Mutating a minibinder against a Strongyloidea CUB domain-containing protein

The target is a CUB domain-containing protein from Strongyloidea, possibly a single domain of it: MDGFPHPRDCSRCICPSGFGGRLCDERPPGCGRVLKATGDYQTLTDVIGDRYAGTRAREDFKLCNYWIEAPRGSRIEVKMVSFTAGVANDGCPYAGVEIKTQRDHKLTGYRLCAPEDAGVTFVSHSHIVPIVTYNRMYETQTVLQYRIGMRSSENHFR

The starting binder is: DRLAEALAAFDVHVPPEAIHYDEDNGRYLLTDKYITEVRGNLQRLYVGGRTFYYDPRTDRLVEAAR

A model of the two together, with the target as the first chain:
Amino acid sequence: MDGFPHPRDCSRCICPSGFGGRLCDERPPGCGRVLKATGDYQTLTDVIGDRYAGTRAREDFKLCNYWIEAPRGSRIEVKMVSFTAGVANDGCPYAGVEIKTQRDHKLTGYRLCAPEDAGVTFVSHSHIVPIVTYNRMYETQTVLQYRIGMRSSENHFR
Amino acid sequence: DRLAEALAAFDVHVPPEAIHYDEDNGRYLLTDKYITEVRGNLQRLYVGGRTFYYDPRTDRLVEAAR
């Protein structure tokens, strides 16, 4: 099952990945926090999972939800720094990080789960970037860097 | 659009409204019933039970070897 991270049992309140609350306009409760971006790169280090649970995939995902926030009109740059080796598989079904760069919440974020993704960068279309880490196998560490990028009002951003 | 046309050549049909080209990042995004992942310089797409690699540097789509 690709059980990333839409609650399938909520008939009236299904929120896109990275969003929660009655109106799908809040950071989901639980693991994670709000991260205030600045002009300098700051680092997010996330460790999720259970290193003592062995290598068999668990039925349930652990999730952490972060929101990287910048002032309205700003854009956010995100750089993948590292991810734990050994869990990569097609579609990142066991563990990974999802980086949501678009204002349209219905769009997927970019999923990454492989060490060779180090150095890949993204620029947001929004002043808020949900970052969702997820894991149902072993334990994984995600390291990202983020900062305020070009402002959309001053940027000839398409 | 170019992704939709490329997939159609493999007889995989995705509604155009399910596809978004992210110009700032040079990559495609899909609605959340599809899987889109980054793997190095490529995007790996899981669509219609099939796996494709999209290379944004060349705008080429190939189906993964089985």

All structures here are computed, and every verdict on binding is a prediction from a modeled interface rather than a measurement.

The first variant, Y28H + D32N, is expected to hurt badly. In the starting binder, Y28 only grazes target Y110, while the loop residue D32 makes a backbone hydrogen bond with target K106. Asparagine could in principle keep that bond, yet the variant cannot be placed reliably on the target. These contacts don't explain such a large loss.

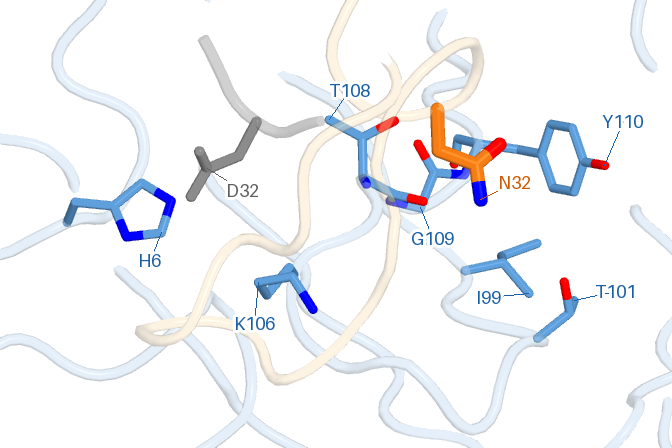
D32N overlaid on the earlier pose near target K106, T108 and Y110, with the old side chain gray, the new one orange and target residues blue. These views use one predicted model apiece and draw its polar contacts as dashes; the text goes by what most predictions agree on, which may be fewer bonds.

N25Y + E37T should also hurt a great deal. Binder N25 rests against target F122 and V123 and hydrogen bonds to the V123 backbone. Binder E37 bonds to the backbone of target G91 and C92 and lies against R111. The new pose is uncertain, but tyrosine may be too bulky for the first job and threonine too short for the second.

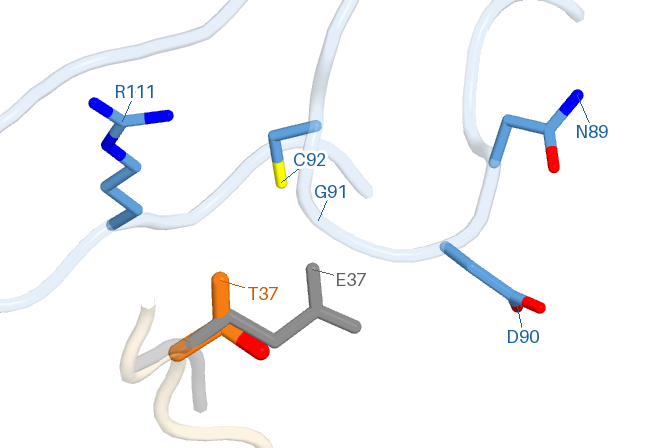
E37T overlaid on the earlier pose, with target G91, C92 and R111.

With D32W + Y34F, the prediction is that binding suffers. Tryptophan loses the backbone bond to target K106 and merely brushes T108, as position 34 does before and after. Binder E37 also loses contact with target R111. The added hydrophobic surface apparently finds little to cover.

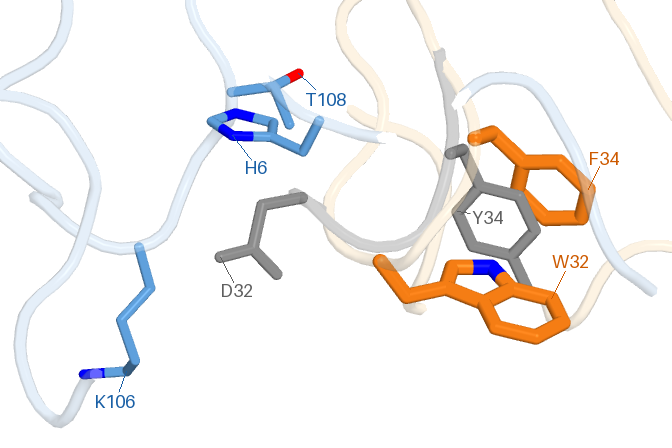
D32W and Y34F, with target H6, K106 and T108.

T36N + E37W is expected to do serious harm. Binder T36 only skims target T108 through R111, so the more obvious casualty is E37's hydrogen bonding to target G91 and C92. Tryptophan cannot stand in for a carboxylate there, though with no dependable pose the blame remains unassigned.

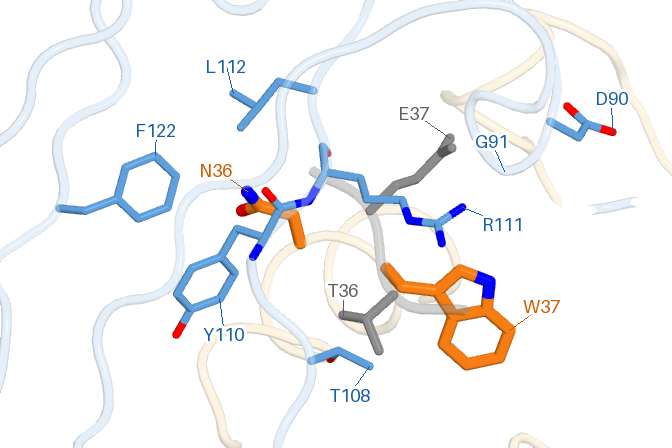
T36N and E37W overlaid on the earlier pose, with target D90, G91, Y110 and R111.

L29S + V38M is predicted to hurt, and its placement is unreliable. Binder L29 covers target Q102 and Y110. V38 sits against target Y110, L112, V120 and F122 while its backbone pairs with R111. Serine gives up hydrophobic surface, and methionine may fit that patch less neatly than a compact valine, which also favors strands.

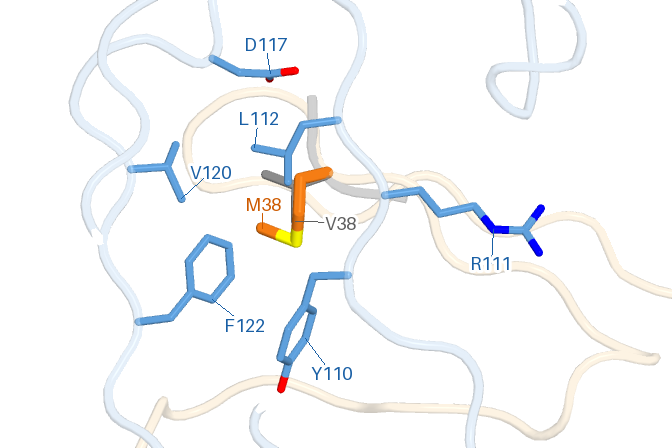
V38M among target Y110, L112, V120 and F122.

A large loss is expected from N25H + R27A. Histidine alters the binder residue that bonds to the backbone of target V123, and alanine removes the long side chain lying on target Y110. Either change could matter, and the model settles on no convincing pose.

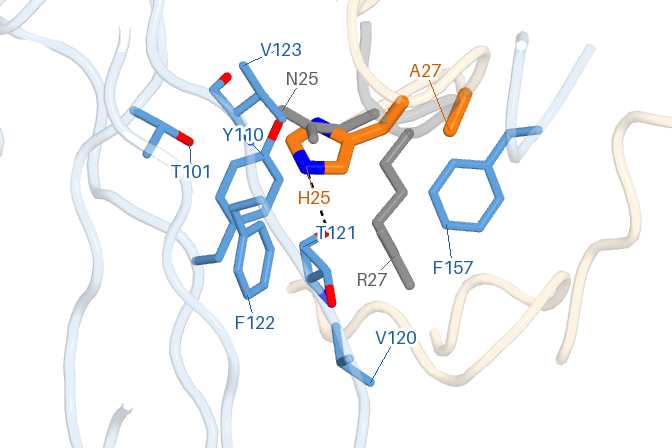
N25H and R27A, with target Y110, F122 and V123.

L30E + V38W should hurt severely as well, and again the pose is in doubt. Binder L30 bonds to target T108 through its backbone, so the effect of glutamate is hard to read. Tryptophan plausibly crowds the hydrophobic patch that V38 occupies, which could disturb the backbone pairing with target R111.

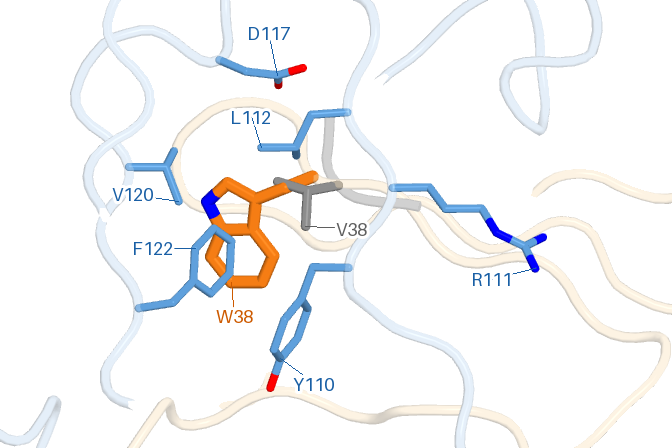
V38W, with target Y110, R111, L112 and F122.

For T31D + R39K, the prediction is another steep drop. Binder T31 lightly touches target K106 through T108, while R39 bonds to the backbone of target N89 and lies along A114 and E116. Lysine keeps the charge but lacks arginine's reach and flat hydrogen-bonding head. That may matter, as may the new aspartate, but no trustworthy pose is available to check.

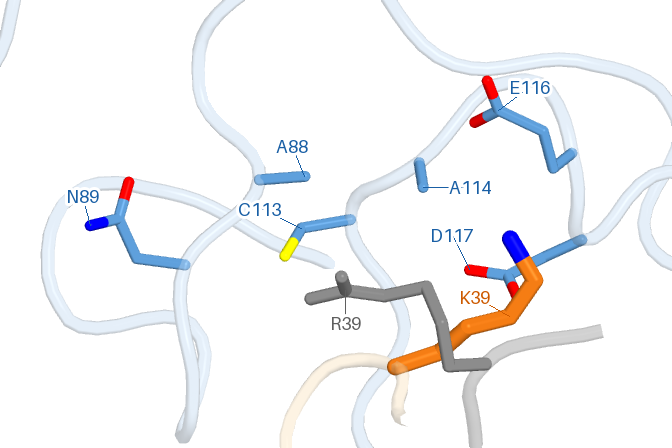
R39K, with target N89, A114 and E116.

K33P + V62T is expected to help, and it becomes the working design. Neither position touches the target consistently, before or after. Elsewhere, binder L29 gains contact with target G109, and binder Y46 settles against target G91 and bonds to its backbone, although E37 loses contact with target R111. Proline might stiffen the binder loop in a useful shape, but its effect cannot be separated from that of V62T.

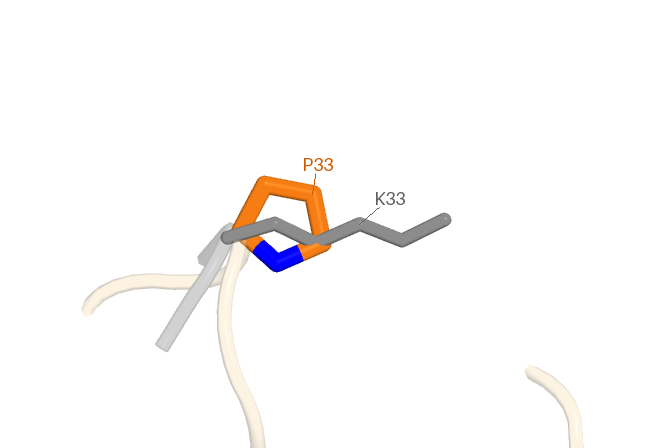
K33P, with no target residue close enough to draw.

Added to that working design, L30I + V38L is predicted to hurt. Isoleucine loses the backbone bonds to target T108. Leucine keeps the pairing with target R111 and most of the hydrophobic patch, but no longer contacts V120. Binder D22 gains contacts, including a bond to target T101, while binder Y46 loses its bond to G91. Even these conservative swaps seem to shift how the strands sit.

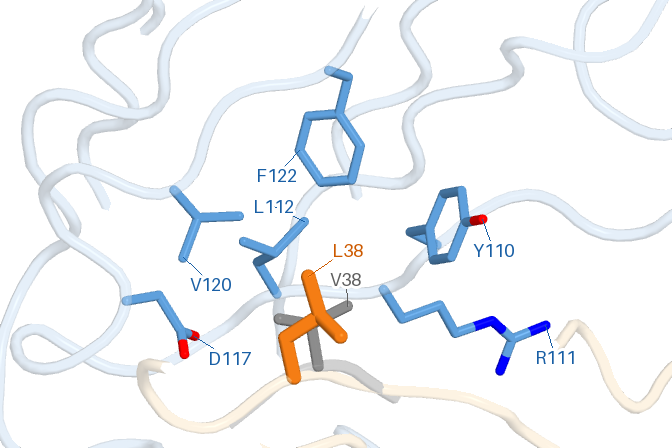
V38L, with target Y110, L112, V120 and F122.

D22L + Y46L is expected to hurt heavily, leaving the binder without a well-defined position. Binder D22 hydrogen bonds to target Q102 and Y110, and Y46 lies on target D90 and G91 and bonds to the G91 backbone. A leucine side chain cannot hydrogen bond, so both sites probably lose a polar anchor.

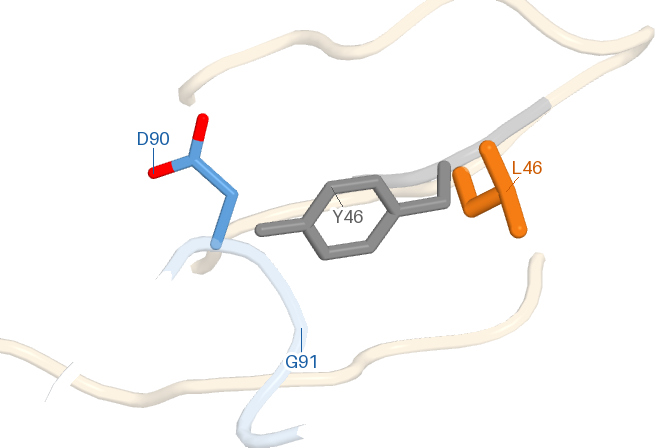
Y46L overlaid on the earlier pose, with target D90 and G91.

I35E + T36E should make little difference, so the working design stands. Binder position 35 trades nonpolar contact with target R111 for a salt bridge, but position 36 loses the backbone bond it makes to R111 in the working design. Binder H20, L29 and Y46 also shed contacts. The new charge pair may simply offset those losses.

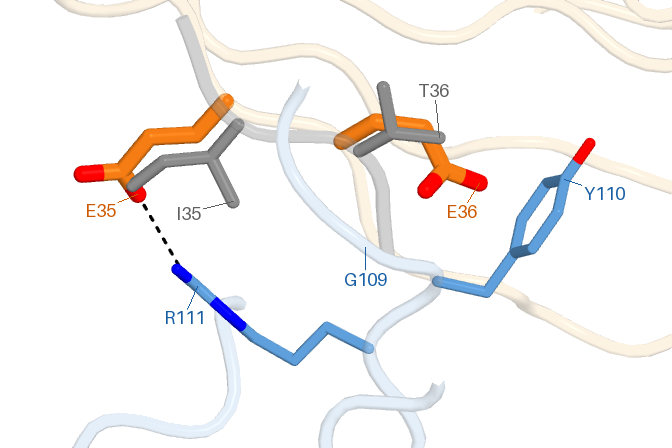
I35E and T36E, with target G109, Y110 and R111.

D22N + N25K is predicted to be very damaging. Asparagine removes the charge from the binder residue that bonds to target Q102 and Y110. Lysine replaces the short amide beside target F122 and V123 with a long, charged chain. The pose is unresolved, so either disruption remains an inference.

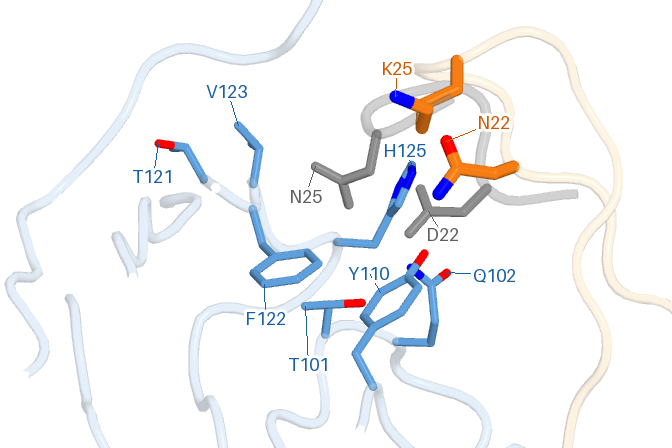
D22N and N25K overlaid on the earlier pose, with target Q102, Y110, F122 and V123.

Expect R27I + L29Y to hurt sharply too. Both original binder residues lean on target Y110, and L29 also touches target Q102 and G109. A shorter, branched side chain beside a larger ring may cover this surface poorly, though the model offers no firm placement.

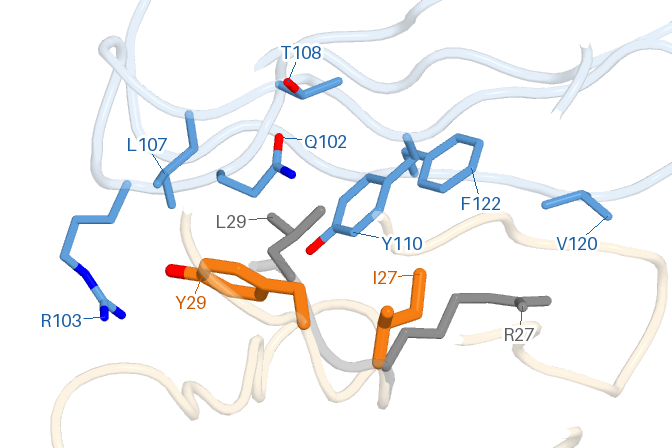
R27I and L29Y, with target Q102, L107 and Y110.

F10H + I35V is expected to help a great deal and becomes the new working design, keeping K33P + V62T. Binder position 10, in a helix, makes no lasting target contact in either form, and valine touches target R111 just as isoleucine does. The gains appear elsewhere: binder D22 bonds to target T101, R27 reaches target F122, and T36 meets target Y110. The binder may be seating better, but neither mutation can claim the credit alone.

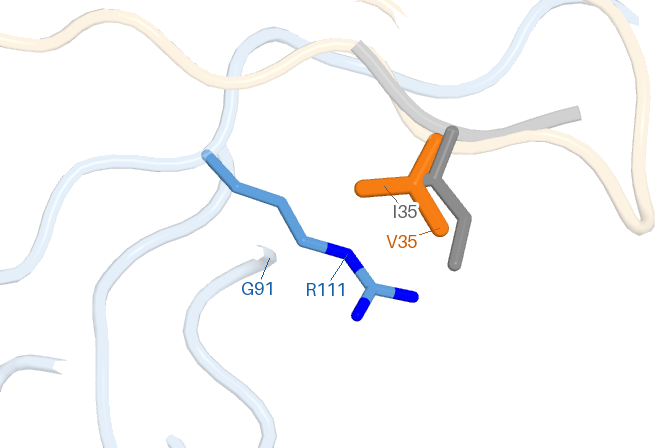
I35V, with target G91 and R111.

From there, V35Y + V38R is predicted to hurt badly, with no credible pose. Tyrosine adds bulk beside target R111, and arginine brings a long, charged side chain to the hydrophobic patch around target L112 and F122. The latter looks the likelier problem, since every larger residue tried at binder position 38 comes with a predicted loss, albeit always alongside another mutation.

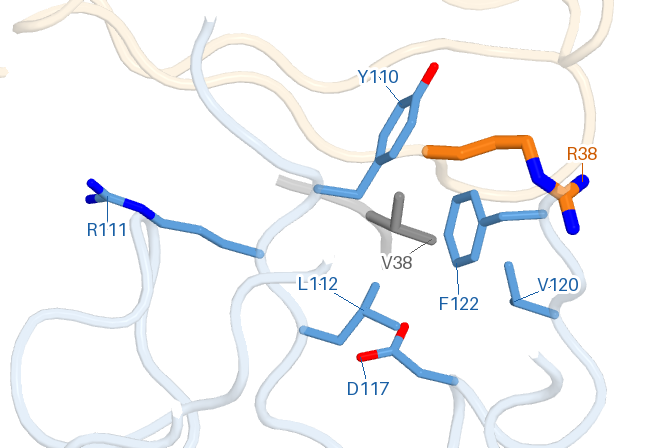
V38R, with target Y110, L112, V120 and F122.

D22N + R44K is also expected to hurt greatly. Lysine preserves the salt bridge to target D90, but asparagine loses the hydrogen bonds to target T101, Q102 and Y110 and stays only loosely in touch. Binder R39 loses its bond to target N89, while L29 gains contact with target L107. The carboxylate at position 22 looks important, probably because both its oxygens accept hydrogen bonds, although D22N is never tested alone.

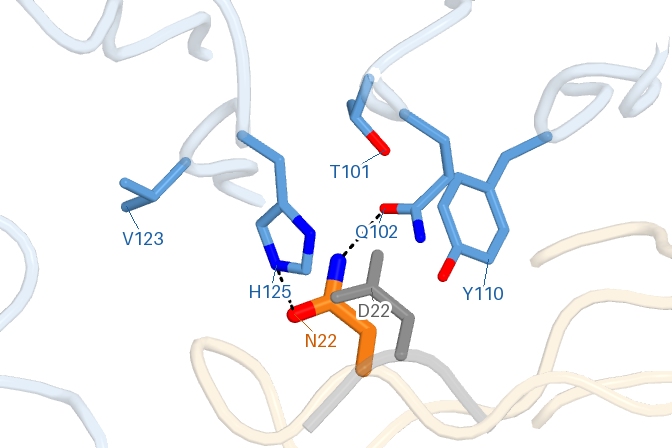
D22N, with target T101, Q102 and Y110.

The best design overall carries F10H + K33P + I35V + V62T. It is predicted to bind far better than the start, with a confidently modeled interface: DRLAEALAAHDVHVPPEAIHYDEDNGRYLLTDPYVTEVRGNLQRLYVGGRTFYYDPRTDRLTEAAR

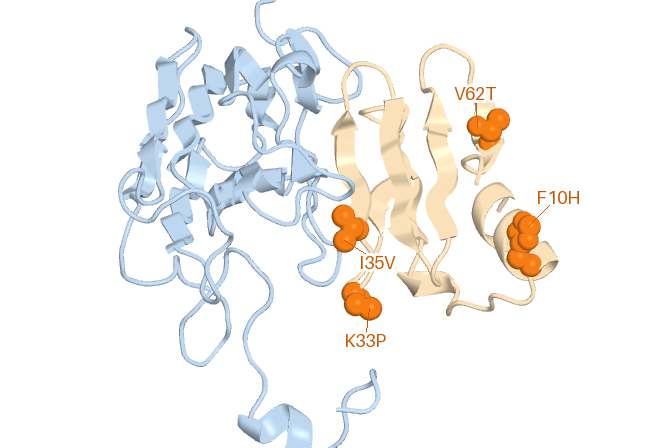
The whole final complex, with the target pale blue, the binder pale orange and side chains that differ from the start as orange spheres.

The predictions favor a binder that pairs its backbone with the target, through L30 to target T108 and through T36 and V38 to target R111. They favor a compact hydrophobe at binder position 38, against target Y110, L112, V120 and F122, with binder R27 and L29 also covering Y110.

Around that core, the favored polar anchors are aspartate at binder position 22 for target T101, Q102 and Y110, and asparagine at 25 for the target V123 backbone. Binder E37 and Y46 bond to target G91, binder R39 bonds to target N89, and a positive charge at 44 meets target D90.

Because all mutations come in pairs, these preferences are inferences. They argue against enlarging or charging position 38 and against replacing the polar anchors, even with close relatives. Position 35 appears more forgiving, accepting valine or glutamate beside target R111. The predicted gains come from variants that leave the anchors intact and change residues at the edge of the interface or away from it.